A tyrosine on one of the target's helices marks the site we are going to look at, with a valine beside it and several arginines around it. The target is a PadR family transcriptional regulator.

Here is its sequence: MGREGYLGEFEQMLLLAAMRLEDEAYGAALMQELETRVGRAVSRGSVYVTLDRLEDKGWIASEISSSRPGRGERSRRIIRVTREGVAALKKSRGALLNLWDGLEDALDAR

And here is the 68-residue minibinder we started from: DLEERIEAFASKYIDRIKAALASGELTDEDLDAAFVEVFDNVSDEDDDFLQVNATLVFRYLKREIRSQ

The two are predicted to dock like this:
């Protein structure tokens, strides 16, 4: 992964949504989780493109579920955040928190 | 055969993706933007296929577009 692996905002959102959903982290559920938490519509194409990018980087892995809660015969690709993905999240969160440090009063005043 | 299904699915979209790229270079950003544009507006049936197979579909499409 290396130190060039800072996450974009949407990448962070998807990884966090996948972690919250655990063994239910599939495409439609990820979209719904993001829309609920962020409060606005999420582009379907952006989800698929971003998941592909995260998998290429090794930050997620996926598997086909043989259990089908709800829809009978449908298989789902379940997304899991890898150890490397968690490390990338921690790095990006830490950097952002360092940048936020001390700015709460300035943001409230403006 | 999964590979044949991936190719058949991707073939439905290859021309639309090429059209979305017509004025751009083949950067990763241009390909991503074209994929976003094209795959935002798919049928429910096609979305069901993508929820399982998008990674393989995208790999196939990127390979086909870059080989041209």
């Amino acid at each position: 992964m290396g130190r060039e692996g800072y996450l974009g905002e949407f990448e962070q959102m998807l990884l966090l949504a996948a972690m919250r959903l655990e063994d239910e982290a599939y495409g439609a559920a990820l979209m719904q989780e993001l829309e609920t938490r962020v409060g606005r519509a999420v582009s379907r194409g952006s989800v698929y493109v971003t998941l592909d990018r995260l998998e290429d980087k090794g930050w997620i892995a996926s598997e086909i579920s043989s259990s089908r809660p709800g829809r009978g015969e449908r298989s789902r690709r379940i997304i899991r955040v890898t150890r490397e993905g968690v490390a990338a999240l921690k790095k990006s969160r830490g950097a952002l928190l360092n940048l936020w440090d001390g700015l709460e009063d300035a943001l409230d005043a403006r | 055969d999964l590979e044949e299904r991936i190719e058949a699915f991707a073939s439905k979209y290859i021309d639309r993706i090429k059209a979305a790229l017509a004025s751009g270079e083949l950067t990763d950003e241009d390909l991503d933007a074209a994929f976003v544009e094209v795959f935002d507006n798919v049928s429910d049936e096609d979305d069901d296929f993508l929820q399982v197979n998008a990674t393989l579909v995208f790999r196939y499409l990127k390979r086909e577009i870059r080989s041209q």

Every structure I describe, and every gain, loss or tie, was computed rather than measured.

At the start, the binder's second helix lay against target Gly45, Ser46 and Val49, while its third gathered around that tyrosine, Tyr48, and reached toward target Arg74 and Arg77. Each round mutated the running best.

Round one was Asp32Ser/Phe39Leu, in the second helix. Asp32 had rested on target Val49 and formed a salt bridge with Arg53, while Phe39 only grazed target Arg44 and Gly45. If I had to sum up the prediction in a word, it would be worse. Ser32 scarcely reached either partner, and Leu39 remained peripheral. Either the lost contacts at 32 or the missing ring at 39 could have been responsible.

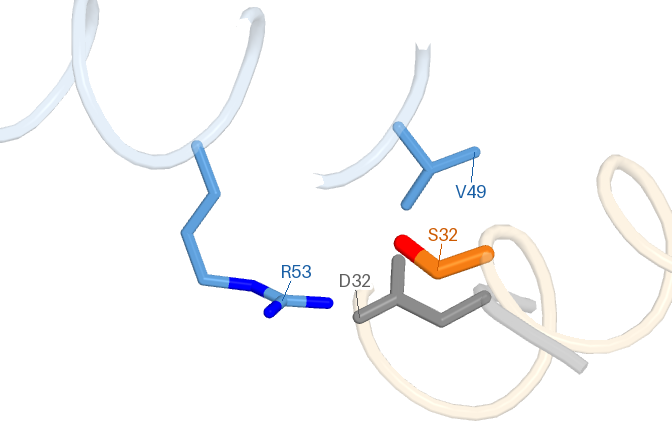
Asp32Ser beside target Val49 and Arg53, with the old side chain in gray, the new one in orange and the target's residues in blue. Here and below, any dashes link polar atoms that lie close in one sampled model; some don't hold up in repeat predictions, and the text doesn't count them.

Round two was Phe35Glu/Asp40Asn/Phe58Leu. In the second helix, Phe35 had touched target Val49, and Asp40 had hydrogen-bonded to target Ser43 and the backbone of Arg44 and Gly45. In the third, Phe58 had covered target Tyr48, Val49 and Asp52. The computed verdict against the target: strongly unfavorable. No reliable binding arrangement emerged. Stripping two rings from around Val49 was a plausible cause, though no mutation was isolated.

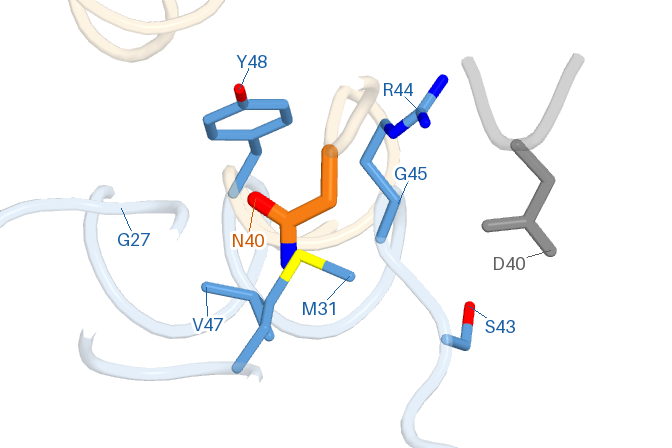
Asp40Asn, laid onto the earlier design's pose, near target Ser43, Arg44 and Gly45.

Round three brought Val36Ile/Asp48Phe/Leu50Thr. Val36, in the second helix, had nestled against target Gly45, Ser46 and Val49. In the third, Asp48 had paired with target Arg74, and Leu50 had leaned on target Tyr48. In this variant, the binder's predicted hold was far weaker. It could not be placed with confidence, so I have no new contacts to explain why.

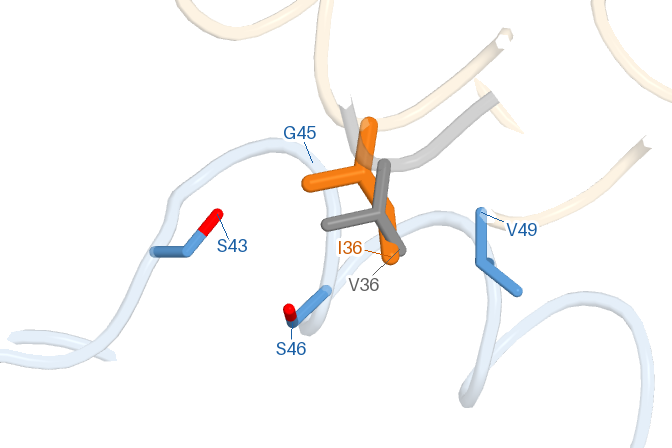
Val36Ile with target Gly45, Ser46 and Val49.

In round four, the third helix was altered by Gln51Met/Val52Ile/Asn53Phe. Gln51 had lain against target Tyr48, Val52's backbone had hydrogen-bonded to target Arg77, and Asn53 had brushed that arginine. The modelled grip stayed about as it was. Met51 and Ile52 spread over more of the target, including Leu51 and Ile64 respectively, while Phe53 found no steady partner. Losses elsewhere, such as binder Phe35's contact with target Val49, may have offset that. Ties were not carried forward.

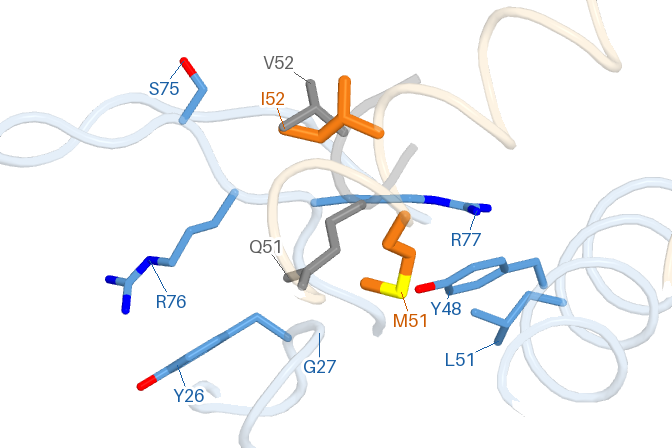
Gln51Met/Val52Ile among target Tyr48, Leu51, Arg76 and Arg77.

Round five was Leu50Tyr alone, replacing the third-helix leucine that sat against target Tyr48. My short summary of the prediction would be much worse. No trustworthy complex came out. I would infer that the space beside the target's ring suited a leucine better than a bulkier, more polar aromatic.

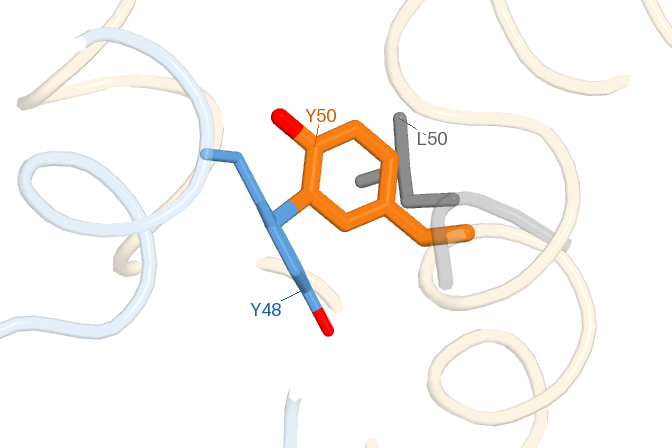
Leu50Tyr next to target Tyr48.

Round six combined Asp32Phe/Phe39Met/Asp47Phe. Asp32 had paired with target Arg53, and Phe39 had skimmed target Arg44 and Gly45. Asp47, in the third helix, had made a salt bridge to target Arg44 and a hydrogen bond to Tyr48. The predicted effect on binding: essentially none. The binder shifted, with Phe32 now on target Tyr48, Val49 and Asp52, Met39 on target Arg44 and Gly45, and Phe47 reaching target Met31 and Val47. New nonpolar contact may have roughly repaid the lost polar bonds.

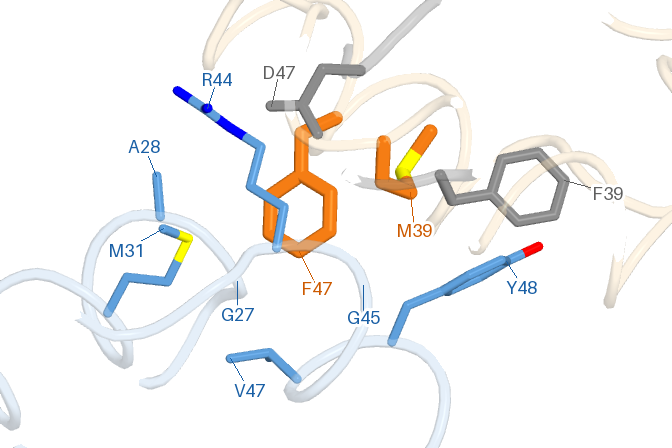
Asp47Phe/Phe39Met near target Met31, Arg44, Gly45 and Val47.

Round seven was Val36Ala/Leu50Gln, at the valine facing target Gly45, Ser46 and Val49 and the leucine facing target Tyr48. In this variant, the expected hold was much weaker, and the binder's position was uncertain. Both mutations reduced hydrophobic surface, which probably mattered, although I cannot divide the blame.

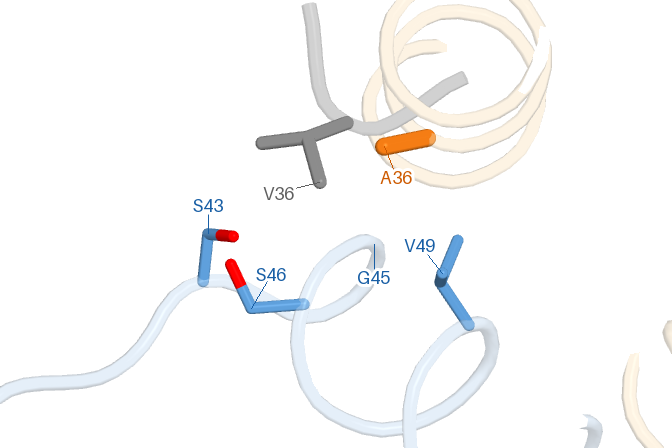
Val36Ala opposite target Gly45, Ser46 and Val49.

In round eight, the binder, still the starting design, was altered by Asp40Ser. The aspartate had bonded to target Ser43 and the backbone of Arg44 and Gly45. The predicted grip tightened, and this became the running best. Serine kept the bonds to Ser43 and Gly45 but gave up the one to Arg44, so the contacts alone did not explain the gain. Perhaps a small, neutral hydroxyl cost less to pull out of water than a carboxylate.

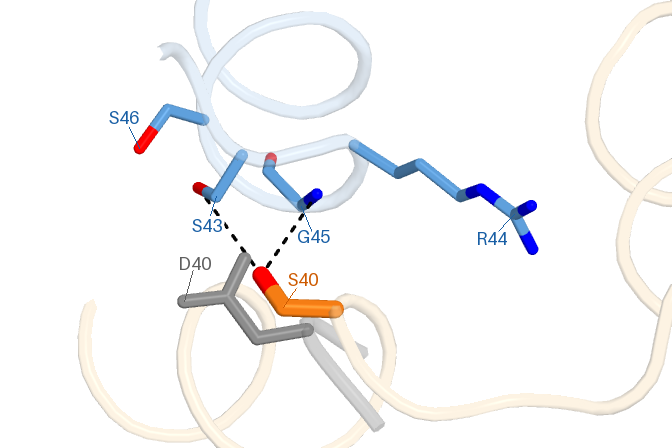
Asp40Ser with target Ser43, Arg44 and Gly45.

Round nine tried Phe39Tyr/Val52Phe. Phe39 had been at the fringe of target Arg44 and Gly45, and Val52 by now touched target Ser75 and Arg76 besides bonding to Arg77. Put briefly, the prediction was far worse. Tyr39 stayed marginal, Phe52 lay across target Ile64 and Ser75 through Arg77, and binder Ser40 lost its bond to target Gly45. Extra bulk at either position may have disturbed the fit, but these modest changes hardly explained so large a drop.

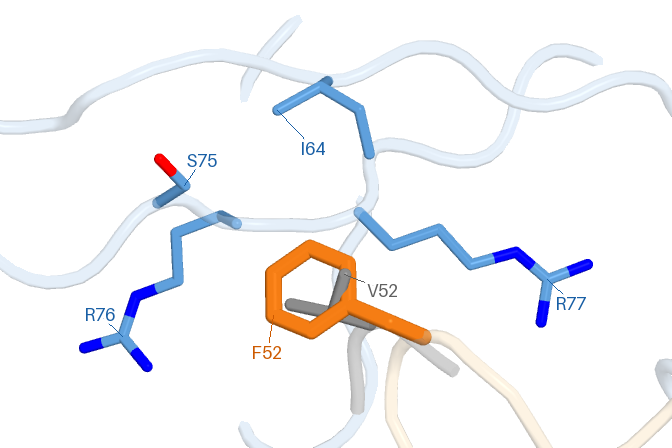
Val52Phe beside target Ile64, Ser75, Arg76 and Arg77.

Round ten was Asp47Glu, lengthening the third-helix acid that engaged target Arg44 and Tyr48. The computed verdict: no real effect, so the aspartate stayed. Glutamate preserved both the salt bridge and the hydrogen bond and also rested on Tyr48, suggesting that there was room for another methylene but little reward for it.

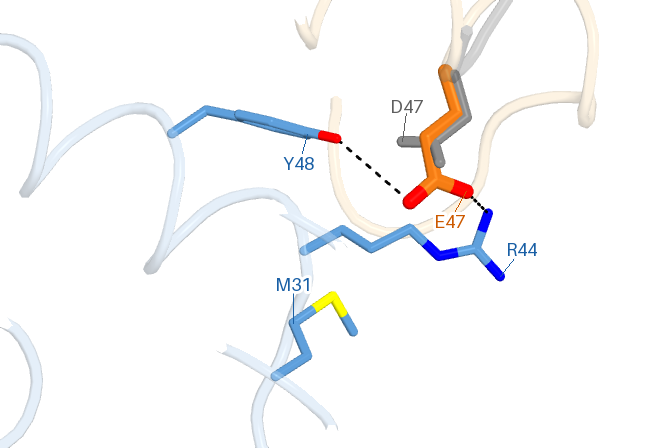
Asp47Glu with target Met31, Arg44 and Tyr48.

Round eleven was Ser43Asp/Gln51Glu/Val52Leu. The binder's Ser43, in a loop, had just brushed target Arg44. Gln51 had sat on target Tyr48, and Val52 along target Ser75 through Arg77. In this variant, the modelled hold was stronger, and all three mutations were carried forward. Asp43 had no lasting contact. Glu51 lay against target Tyr26 and Tyr48 and formed a salt bridge with Arg76, while Leu52 extended to target Ile64. The charge pair and the longer hydrophobic reach were both plausible contributors.

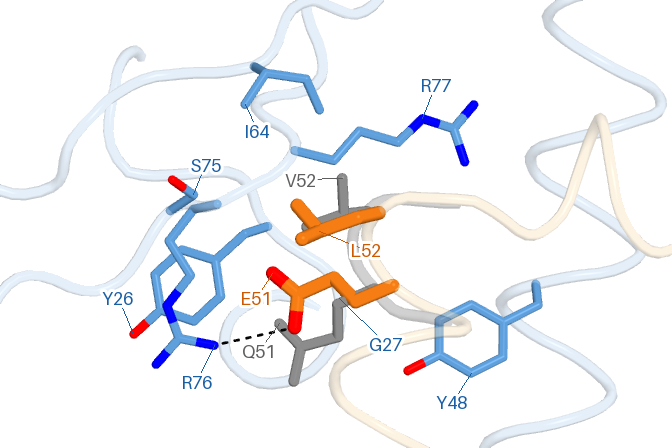
Gln51Glu/Val52Leu among target Tyr26, Tyr48, Ile64 and Arg76.

Round twelve brought Phe39Gln/Ser40Glu/Phe58Trp. Phe39 had lightly touched target Arg44 and Gly45, Ser40 had bonded to target Ser43 and Gly45, and Phe58 had covered target Tyr48, Val49 and Asp52. The predicted grip loosened greatly, leaving no dependable structure of the complex. Larger side chains at 40 and 58 may have crowded the interface, or the binder may have missed the ring at 39.

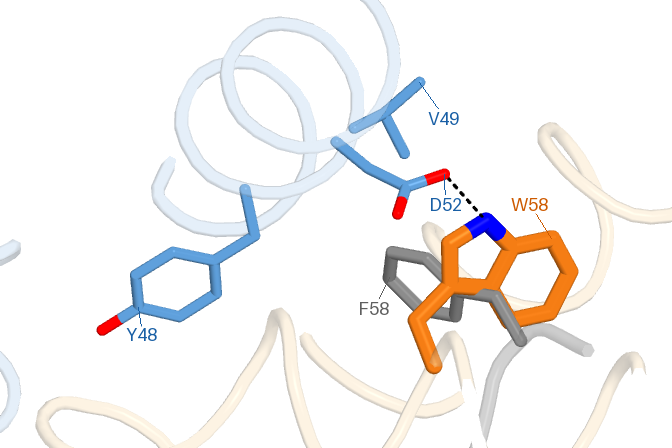
Phe58Trp facing target Tyr48, Val49 and Asp52.

Round thirteen was Phe39Asn/Leu52Ile, changing that same peripheral phenylalanine and the leucine on target Ile64 and Ser75 through Arg77. If I had to sum up this prediction, it would be much worse. No convincing placement was found. Isoleucine at 52 had been tolerated in round four, among different neighbors, so I suspect the polar residue at 39, where phenylalanine may have supported the binder's own fold.

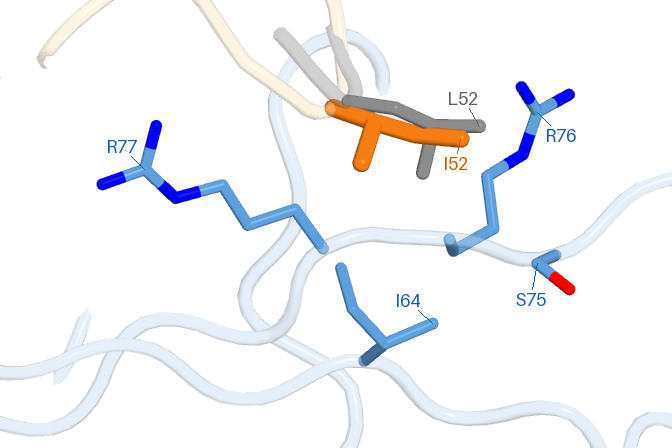
Leu52Ile with target Ile64, Ser75, Arg76 and Arg77.

Round fourteen was Asp32Asn, at the second-helix acid that touched target Val49 and paired with Arg53. The expected effect on binding: about neutral, and the aspartate was retained. Asparagine kept the Val49 contact without the salt bridge, which suggested that this charge pair contributed little.

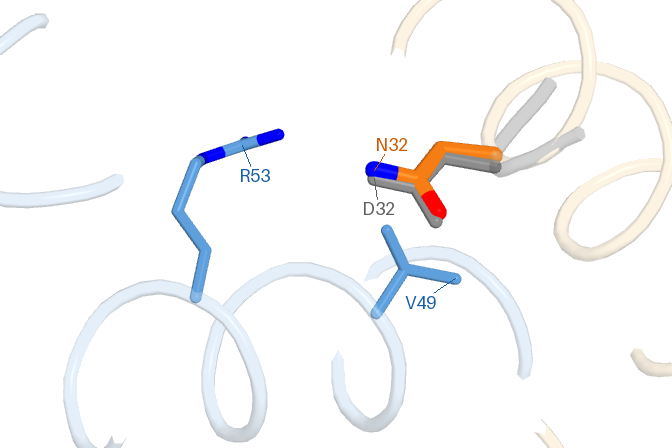
Asp32Asn beside target Val49 and Arg53.

Round fifteen combined Val36Ala/Asp47Leu/Glu51Arg. Val36 had fitted against target Gly45, Ser46 and Val49, Asp47 had bonded to target Arg44 and Tyr48, and Glu51 had paired with target Arg76. In this variant, the computed hold was far weaker, with no reliable geometry to inspect. An arginine facing Arg76 could have been repelled, and alanine at 36 could have left a gap.

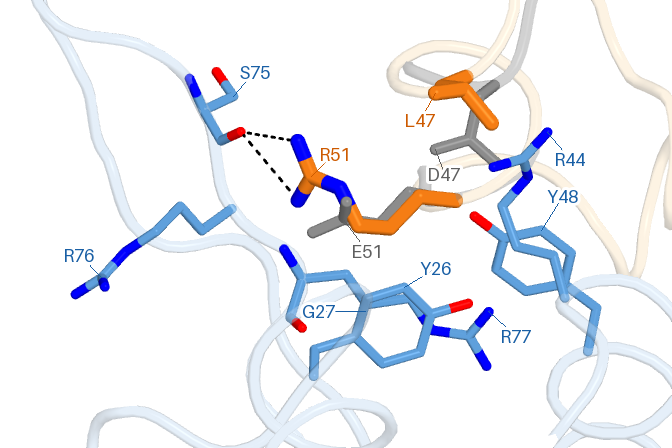
Glu51Arg/Asp47Leu near target Tyr26, Arg44, Tyr48 and Arg76.

In round sixteen, the third helix was altered by Asp47Leu/Thr55Ser. Asp47 had held target Arg44 and Tyr48, and Thr55, initially bonded to target Glu55, by now bonded to target Asp52. The modelled grip tightened, giving a new running best. Leu47 lay against Arg44, Ser55 kept the bond to Asp52, and binder Leu52 gained a backbone hydrogen bond to target Arg77. Leucine may have suited the arginine's hydrocarbon stem, though neither mutation was tested alone. This also made Asp47Leu a less likely culprit in the previous round.

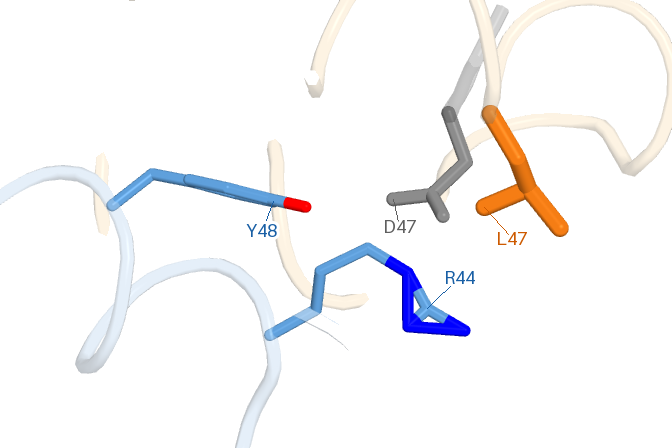
Asp47Leu with target Arg44 and Tyr48.

That design was the best overall, carrying Asp40Ser/Ser43Asp/Asp47Leu/Gln51Glu/Val52Leu/Thr55Ser. It was predicted to bind far better than the start, with a confidently modelled interface.

Here is its sequence: DLEERIEAFASKYIDRIKAALASGELTDEDLDAAFVEVFSNVDDEDLDFLELNASLVFRYLKREIRSQ

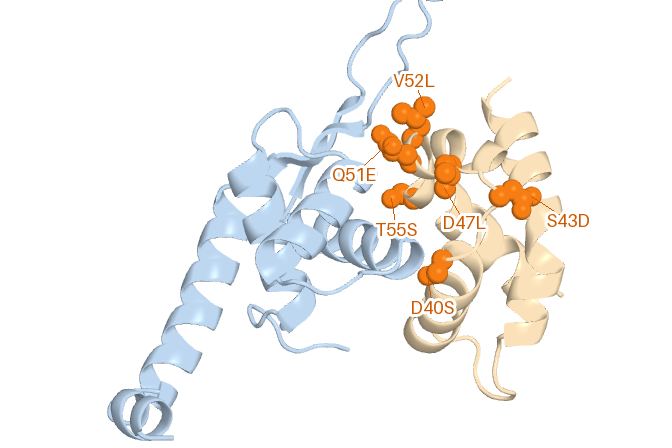
The whole final complex, with the target in pale blue, the binder in pale orange and the side chains that differ from the start as orange spheres.

So what did this target want from a binder? The predictions favored a hydrophobic center, with binder Leu50, Ala54 and Phe58 around target Tyr48, and binder Val36 against target Gly45, Ser46 and Val49. Beside it, they favored a small hydroxyl at binder position 40, bonding to target Ser43 and Gly45, the only gain traced to a single mutation.

In combination, they favored an acid at binder position 51 facing target Arg76, a leucine at 52 reaching target Ile64, a leucine at 47 along target Arg44, and a serine at 55 bonding to target Asp52. Binder Asp48 kept its pairing with target Arg74, but not every arginine needed an acid: the salt bridges from binder positions 32 and 47 appeared dispensable.

The clearest thing to avoid was tyrosine at binder position 50. With less certainty, because the mutations came in groups, the predictions also disfavored other polar residues at 50, resizing Val36 or Phe58, a long acid at 40, a positive charge at 51, an aromatic ring at 52, and polar replacements for Phe39, even though that residue hardly met the target.